Substitutions in an antibody Fv against a DUF1652 domain-containing protein

The target is a DUF1652 domain-containing protein: MFPLLQLCQIVESGFYPLSCTCTVNPDGSLRVTIIDPESGRVKLLITGVSTATLTSVRETANFIGELRTELKAGRRAFAG

The starting Fv, numbered sequentially along each chain, is: VH: EVQLVQSGAEVKKPGSSVKVSCKASGGISLLLGISWVRQAPGQGLEWMGGIIPIIDETNYAQKFQGRVTITADESTSTAYMELSSLRSEDTAVYYCARPPVGPSDPESAYPSWGQGTLVTVSS VL: NFMLTQPHSVSESPGKTVTISCTRSSGSIRSNYVYWYQQRPGSAPTTVIYRNSNRPSGVPDRFSGSIDSSSNSASLTISGLKTEDEADYYCQSHRGDEFYMVFGGGTKLTVL

Modelled complex:
């Protein structure tokens, strides 16, 4: 079980050297934003991410992998 | 406070190997990644390679491909760099460095460096 | 693949301003963030500029970083030079979206 700050740090590091910001919403869900350094445009934004299944290294790695697949597909995801 | 503490200086003979450790403390996770950078006497900073365990990504500079192995042990919060087939030209200070973490921790928004480990290769 | 080219050395008098350049050989300097490190003799590098132009806490505001797309370069500017600024300075960027660092050759700053 990760503290929420540590969970956000792990998610952010999974996209380095890109700019990733992971914050906790008031309801305890996550907001993840990935920005292109050159343009400053949002490459991916997802919010309302439940932390209920992000309790282990493997679950967190799987979540990061899903987001990386979306980035590589060239799609901009806007979820709420 | 984030700190990277490296293993002590080593004196090695040509043809042997060295394994330098880098322990992360202060609540930081090695899942965030580690780079290894060396500096020969009077020379500049030279990137050797790095690892980001959470995404299972390890990269090596072409110059060191085949001689360097970088690993991380999350259970001990320790990263390792092993350089084999040492030559006198490998005499250098070896640094570990943590990549920046995003803005969720403002004290970690920029890279931080270990204190360095002198490896001397002499006949 | 690209290189970051820095002048080998620069010198200037206390109180003056110096600019250290960092030119990217291929691809846009803006494609990846640029970091600047200060290294005093016998010490580990420390970060003085991150993500092109931001200063870590404790770095004086006389240190500034900038990007110039027309020359495809980054610059570290140090105004109000002090003798303690005498050090080696390195720029650093990344290759693409990969965890793969590229360092400039370093610049020795002498404060006369």
């Amino acid at each position: 079980m990760f503290p929420l700050l540590q969970l956000c740090q792990i998610v952010e590091s999974g996209f380095y050297p890109l700019s990733c910001t992971c914050t906790v919403n008031p309801d305890g869900s996550l907001r993840v934003t990935i920005i292109d350094p050159e343009s400053g445009r949002v490459k991916l934004l997802i919010t309302g991410v439940s932390t209920a299944t992000l309790t282990s290294v493997r679950e967190t790695a799987n979540f990061i992998g899903e987001l990386r697949t979306e980035l590589k597909a060239g799609r901009r995801a806007f979820a709420g | 406070e984030v700190q990277l503490v490296q293993s002590g200086a080593e004196v090695k003979k040509p043809g042997s190997s060295v394994k330098v450790s880098c322990k992360a403390s202060g609540g930081i996770s090695l899942l965030l990644g580690i780079s290894w950078v060396r500096q020969a006497p009077g020379q500049g900073l030279e990137w050797m390679g790095g690892i980001i365990p959470i995404i299972d990504e390890t990269n090596y500079a072409q110059k060191f491909q085949g001689r360097v192995t970088i690993t991380a042990d999350e259970s001990t919060s320790t990263a390792y760099m092993e350089l084999s087939s040492l030559r006198s030209e490998d005499t250098a200070v070896y640094y570990c460095a943590r990549p920046p973490v995003g803005p969720s921790d403002p004290e970690s928004a920029y890279p931080s460096w270990g204190q360095g480990t002198l490896v001397t290769v002499s006949s | 693949n690209f290189m970051l080219t820095q002048p080998h050395s620069v010198s200037e008098s206390p109180g003056k301003t110096v600019t250290i350049s960092c030119t990217r050989s291929s691809g846009s300097i803006r494609s990846n963030y640029v970091y600047w490190y200060q290294q005093r003799p016998g010490s580990a590098p420390t970060t003085v500029i991150y993500r092109n132009s931001n200063r870590p806490s404790g770095v004086p505001d006389r240190f500034s970083g900038s990007i110039d797309s027309s020359s495809n370069s980054a610059s570290l500017t140090i105004s109000g030079l002090k003798t303690e600024d005498e050090a080696d300075y390195y720029c650093q960027s990344h290759r693409g979206d990969e965890f793969y660092m590229v360092f400039g050759g370093g610049t020795k700053l002498t404060v006369l």

Every structure and binding effect described here is computed rather than measured.

Our model suggests that heavy-chain Ile54 to Leu with Ser104 to Met severely hinders recognition of the target. Ile54 normally rests on the target's helical Ile10, Ala61 and Ile64, while Ser104 hydrogen-bonds to target Glu12. Losing that hydroxyl could be costly, but the mutant cannot be placed reliably, and neither substitution can be singled out.

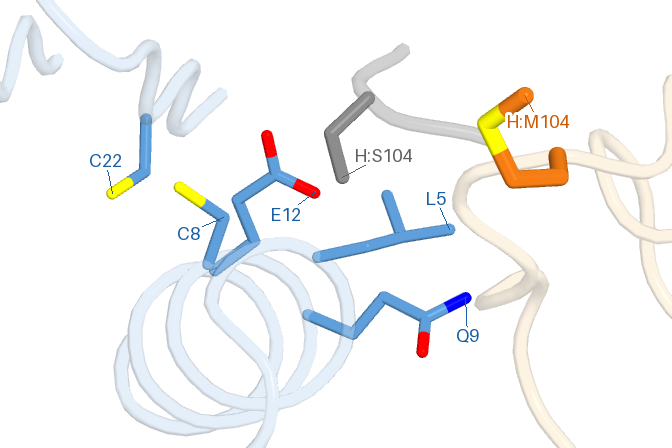
Heavy-chain Ser104 to Met, overlaid on the earlier pose near target Gln9, Glu12 and Cys22, with the old side chain gray, the new orange and the target blue. These views use one predicted model apiece and draw its polar contacts as dashes; only those that persist from model to model count as bonds in the text.

Where heavy-chain Ile55 to Phe and light-chain His94 to Asp are made together, predicted affinity slips. Phe55 keeps target Ile64 and Arg68 and adds Gly65. Asp94 still hydrogen-bonds to target Tyr16 but no longer packs against it, and heavy-chain Asp105 loses its bond to target Gln9. Either substitution could be responsible.

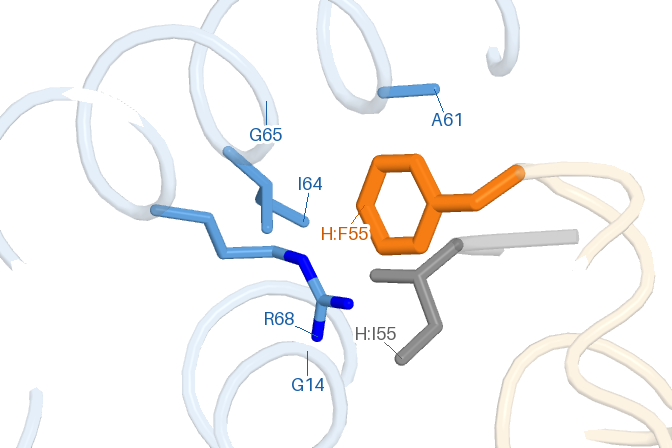
Heavy-chain Ile55 to Phe beside target Ile64, Gly65 and Arg68.

The light-chain Met101 to Glu mutant is expected to bind more tightly than the running best, still the starting Fv. Methionine has no lasting contact, whereas glutamate hydrogen-bonds to target Tyr16, and a carboxylate is a natural acceptor for a tyrosine hydroxyl. Heavy-chain Ile52 also settles against that tyrosine. Glu101 is carried forward.

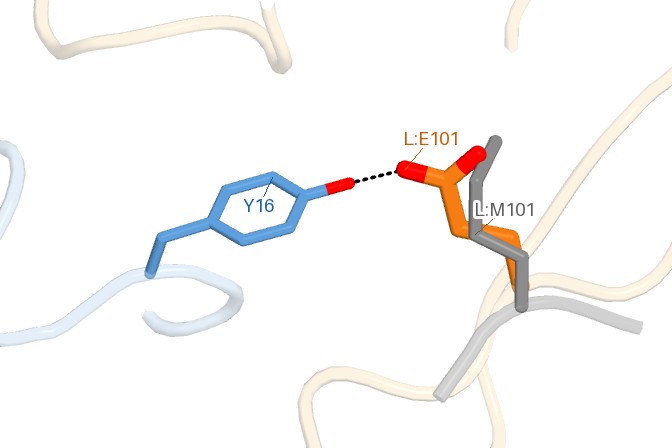
Light-chain Met101 to Glu beside target Tyr16.

Our model suggests that heavy-chain Val101 to His with light-chain Asp97 to Glu hardly affects recognition. Valine lies against target Gln9 and Ser13, while histidine only grazes Gln9. Glu97 conserves the charge, the salt bridge to target Lys43 and the contact with Leu18. New packing by heavy-chain Ile28 on target Phe2 and Ile10 may offset the loss. Neither substitution is kept.

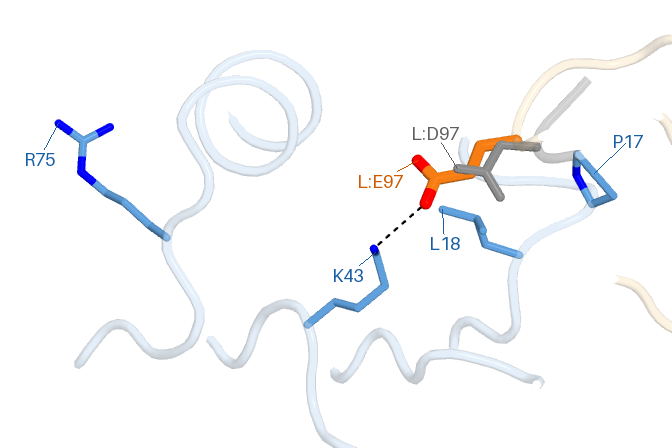
Light-chain Asp97 to Glu near target Leu18 and Lys43.

Where heavy-chain Ile28 to Tyr is made, computed affinity is preserved. The ring reaches target Phe2 and Gln6, where isoleucine has no settled partner, but heavy-chain Gly102 loses its backbone hydrogen bond to target Glu12. It looks like an even trade, and the running best stands.

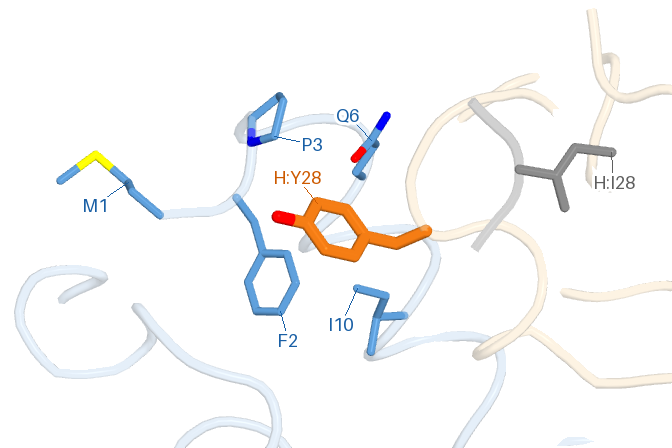
Heavy-chain Ile28 to Tyr near target Phe2 and Gln6, with the old binder overlaid on the new pose.

The light-chain His94 to Asp mutant, this time without a partner substitution, is predicted to bind far less tightly than the running best. Histidine hydrogen-bonds to target Tyr16 and packs against it and Pro17. With aspartate the Fv docks differently, and the residue merely brushes target Arg58. The ring probably helps seat the Fv on this target loop.

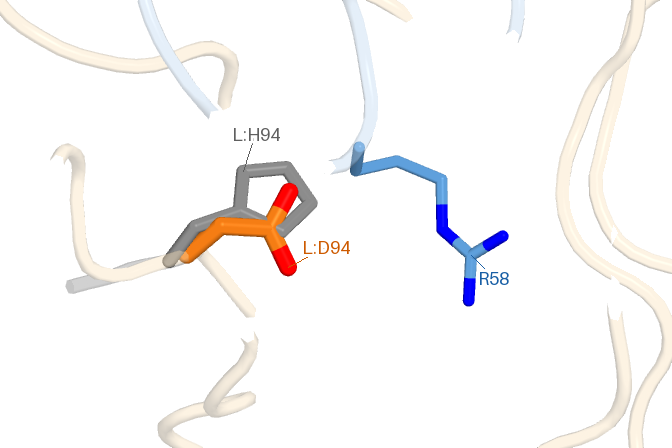
Light-chain His94 to Asp near target Arg58, with the old binder overlaid on the new pose.

Our model suggests that heavy-chain Pro103 to Lys enhances recognition. Proline simply leans on target Thr21. Lysine packs against and hydrogen-bonds to target Ser19, and its backbone bonds to target Glu12 as heavy-chain Gly102 lets go. Proline has no amide hydrogen to donate, so the gain may be partly a backbone effect. Lys103 joins the running best.

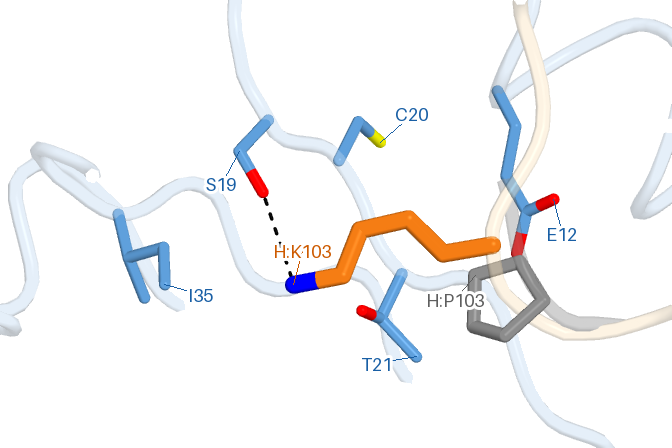
Heavy-chain Pro103 to Lys among target Glu12, Ser19 and Thr21.

Where light-chain Ser31 to Tyr is made, modelled affinity drops. Serine hydrogen-bonds to target Glu38. Tyrosine instead spreads across the target loop from Pro37 to Gly40, and light-chain Arg30 loses touch with that glutamate. The extra surface apparently does not repay the lost polar contact.

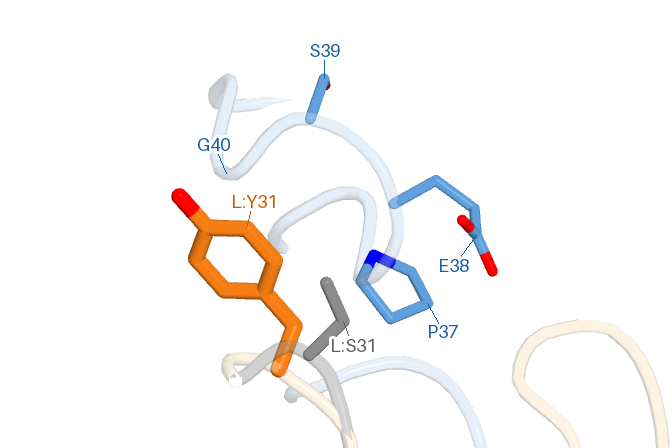
Light-chain Ser31 to Tyr along target Pro37 through Gly40, with the old binder overlaid on the new pose.

The light-chain Ser31 to Phe mutant is expected to bind much less tightly than the running best. It covers the same loop and also forfeits the bond to target Glu38, while light-chain Tyr33 comes away from target Ser19. Both aromatic mutants point to a preference for a small hydrogen-bond donor here.

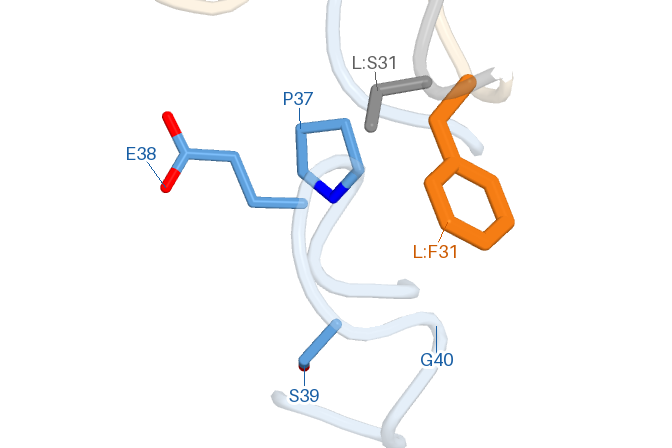
Light-chain Ser31 to Phe along target Pro37 through Gly40, with the old binder overlaid on the new pose.

Our model suggests that light-chain Arg95 to Lys hinders recognition. Arginine only skims target Pro17 and lysine makes no persistent contact, so direct interactions explain little. The effect may be indirect, since neighbouring light-chain His94 stops packing against target Tyr16.

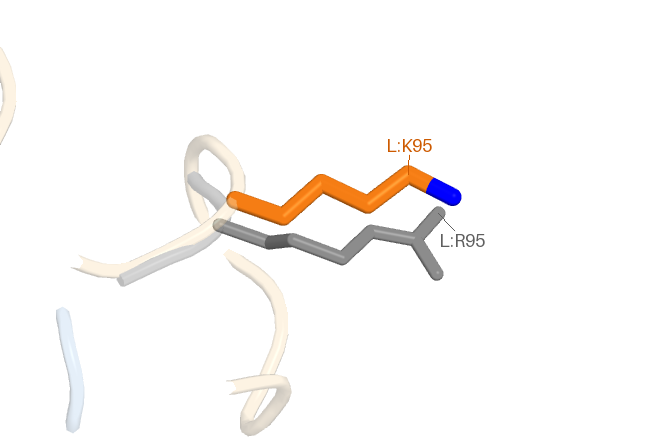
Light-chain Arg95 to Lys, with no target residue close enough to draw.

Where heavy-chain Ile28 to Tyr and Val101 to Thr are combined, predicted affinity climbs. In this background Ile28 touches target Phe2, Gln6 and Ile10, and tyrosine exchanges the last for Val57. Threonine, shaped much like valine, retains the packing on target Ser13 and Tyr16 and adds a hydrogen bond to Ser13. Tyr28 alone was neutral earlier, which hints at threonine's importance without isolating it. Both are carried forward.

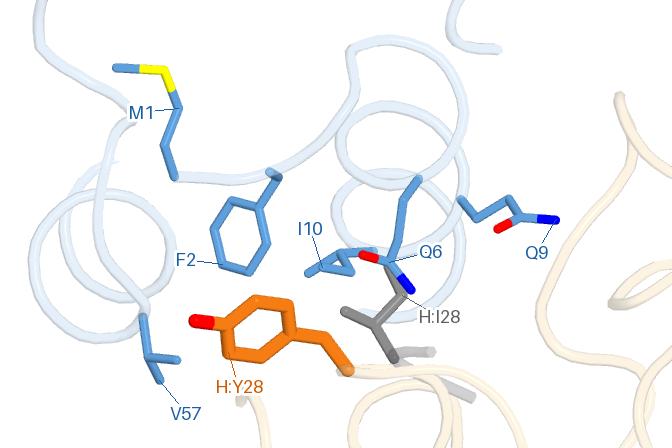
Heavy-chain Ile28 to Tyr among target Phe2, Gln6, Ile10 and Val57.

The mutant with heavy-chain Leu31 to Trp and Ile54 to Trp is predicted to bind far less tightly than the running best. Both indoles keep the old hydrophobic contacts and add others, including a hydrogen bond from Trp54 to target Ser13. However, heavy-chain Tyr28 loses target Phe2 and Val57, and heavy-chain Ile55 loses target Arg68. The bulk probably crowds out its neighbours.

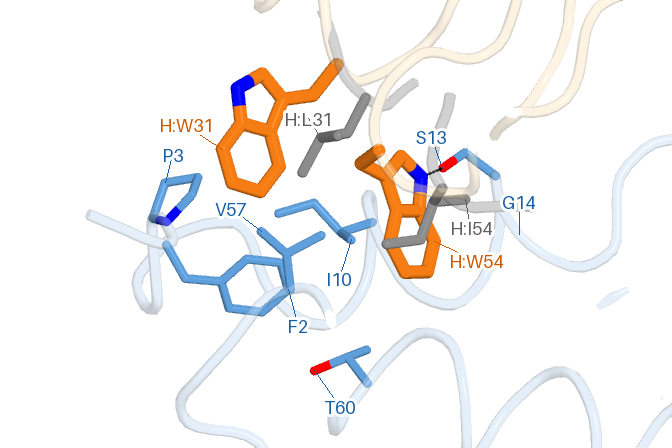
Heavy-chain Leu31 to Trp and Ile54 to Trp around target Ile10, Ser13 and Val57.

Our model suggests that heavy-chain Tyr28 to Pro with Ser29 to Leu greatly hinders recognition. Proline retains only target Gln6, giving up Phe2 and Val57, and leucine loses serine's faint touch on Gln6. Farther off, heavy-chain Lys103 and Ser104 lose hydrogen bonds to target Thr21 and Cys22. An altered loop shape could be to blame, from either substitution.

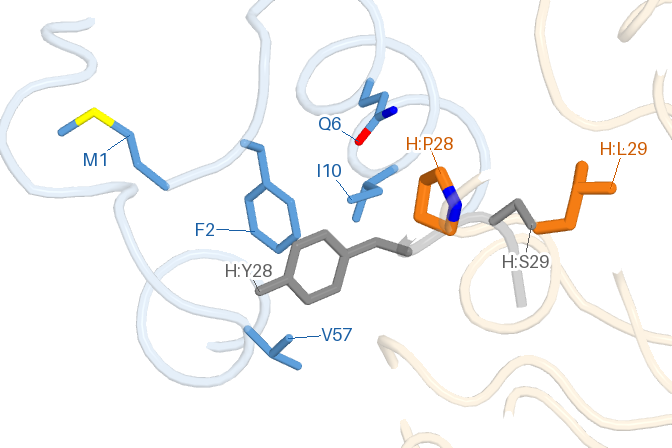
Heavy-chain Tyr28 to Pro and Ser29 to Leu near target Phe2, Gln6 and Val57.

Where light-chain His94 to Trp is made, computed affinity falls sharply. Locally nothing looks amiss: tryptophan keeps the packing on target Tyr16 and Pro17 and adds a hydrogen bond to Tyr16. But heavy-chain Tyr28 leaves target Phe2 and Val57, and heavy-chain Lys103 loses its bond to target Thr21, so the larger ring may shift the whole Fv.

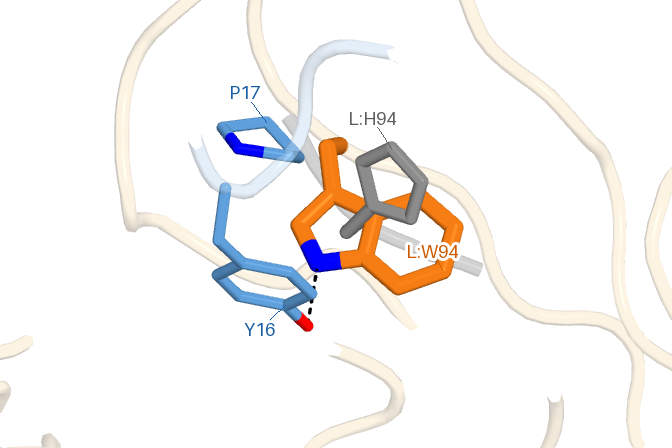
Light-chain His94 to Trp beside target Tyr16 and Pro17.

The mutant with heavy-chain Lys103 to Thr and Asp105 to Asn is expected to bind less tightly than the running best. Threonine keeps the bonds to target Glu12 and Thr21 but trades Ser19 for Cys20. Asparagine still touches target Gln9 but loses aspartate's hydrogen bond to it and the contact with target Leu5. Shorter reach, lost charge or both could matter.

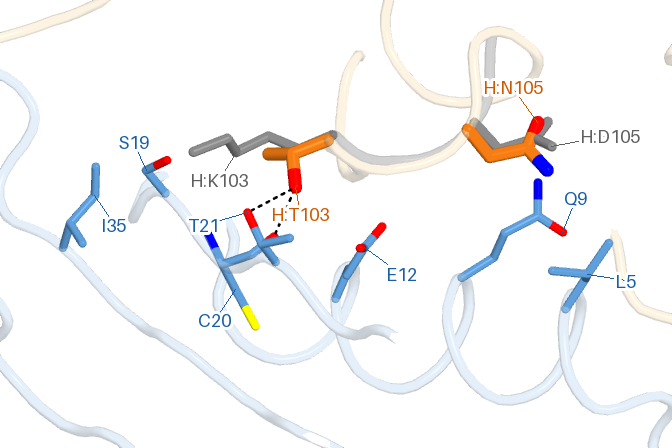
Heavy-chain Lys103 to Thr and Asp105 to Asn near target Gln9, Glu12, Ser19 and Thr21.

Our model suggests that light-chain Glu101 to Ile strongly hinders recognition. Glutamate both packs against and hydrogen-bonds to target Tyr16, while isoleucine scarcely reaches it, and heavy-chain bonds to target Thr21 and Cys22 also disappear. Like the original methionine, isoleucine seems a poor partner for the tyrosine hydroxyl.

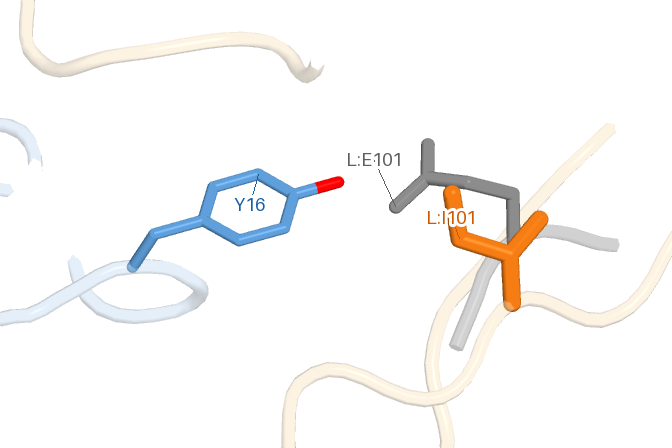
Light-chain Glu101 to Ile beside target Tyr16.

Where heavy-chain Thr101 to Asp is made, predicted affinity drops steeply. Aspartate stays against target Tyr16 but loses both packing and hydrogen bonding with Ser13, and heavy-chain Lys103 loses its backbone bond to target Glu12. A charge is probably hard to bury where neutral valine and threonine fit.

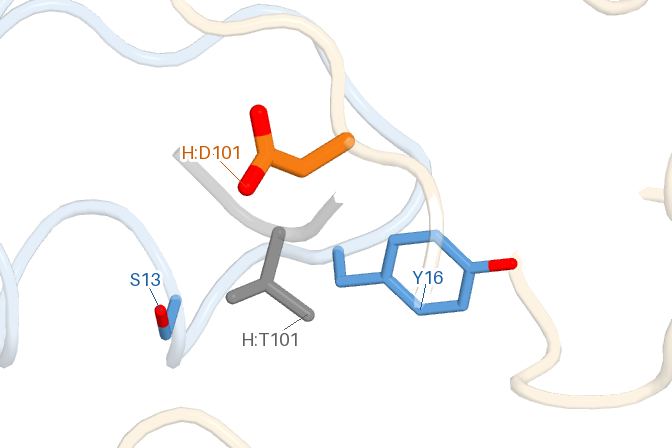
Heavy-chain Thr101 to Asp beside target Ser13 and Tyr16.

The heavy-chain Tyr28 to Val mutant is predicted to bind about as well as the running best. Valine holds none of tyrosine's contacts with target Phe2, Gln6 and Val57, so these seem to contribute little. Their loss in other mutants may therefore be a symptom more than a cause. Tyr28 stays.

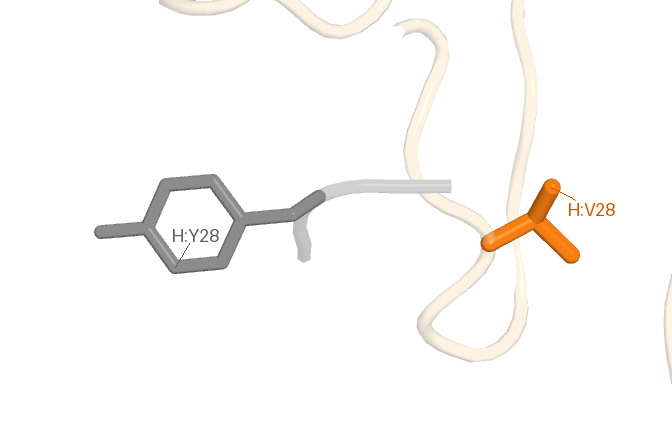
Heavy-chain Tyr28 to Val, with the old binder overlaid on the new pose and no target residue close enough to draw.

The best design overall carries heavy-chain Ile28 to Tyr, Val101 to Thr and Pro103 to Lys, plus light-chain Met101 to Glu. Its interface is modelled with confidence, and it is predicted to bind far better than the starting Fv: VH: EVQLVQSGAEVKKPGSSVKVSCKASGGYSLLLGISWVRQAPGQGLEWMGGIIPIIDETNYAQKFQGRVTITADESTSTAYMELSSLRSEDTAVYYCARPPTGKSDPESAYPSWGQGTLVTVSS VL: NFMLTQPHSVSESPGKTVTISCTRSSGSIRSNYVYWYQQRPGSAPTTVIYRNSNRPSGVPDRFSGSIDSSSNSASLTISGLKTEDEADYYCQSHRGDEFYEVFGGGTKLTVL

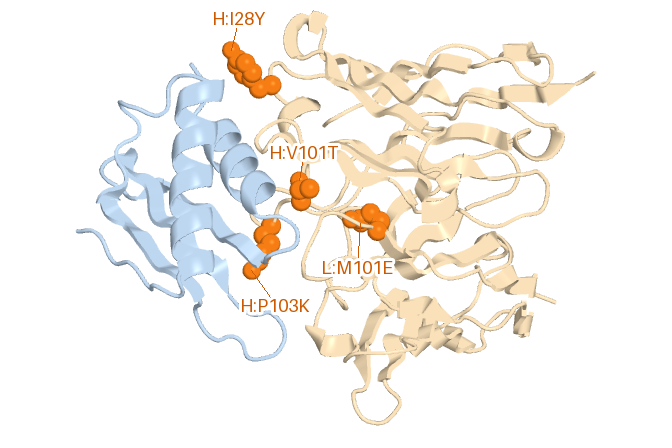
The final complex, with the target pale blue, the binder pale orange and the substituted side chains as orange spheres.

The predictions favor a binder that surrounds target Tyr16, with a carboxylate at light-chain 101 to accept its hydrogen bond and a modest ring, histidine, at light-chain 94. Along the third heavy-chain binding loop they favor polar partners: a small neutral Thr101 for target Ser13, Lys103 and Ser104 for target Glu12 and the strand from Ser19 to Cys22, and Asp105 for target Gln9. Medium aliphatic residues at heavy-chain 31 and 54 appear to suit the hydrophobic patch around target Ile10, though these, like Ser104 and Asp105, were changed only in double mutants. Light-chain 31 does best as a small donor to target Glu38, while heavy-chain 28 is fairly tolerant.

The predictions disfavor aromatics at light-chain 31, aspartate or tryptophan at light-chain 94, lysine at light-chain 95, a hydrophobic residue at light-chain 101, aspartate at heavy-chain 101 and paired tryptophans on the hydrophobic patch. On this target, they tend to reward hydrogen bonds from side chains that fit over extra bulk.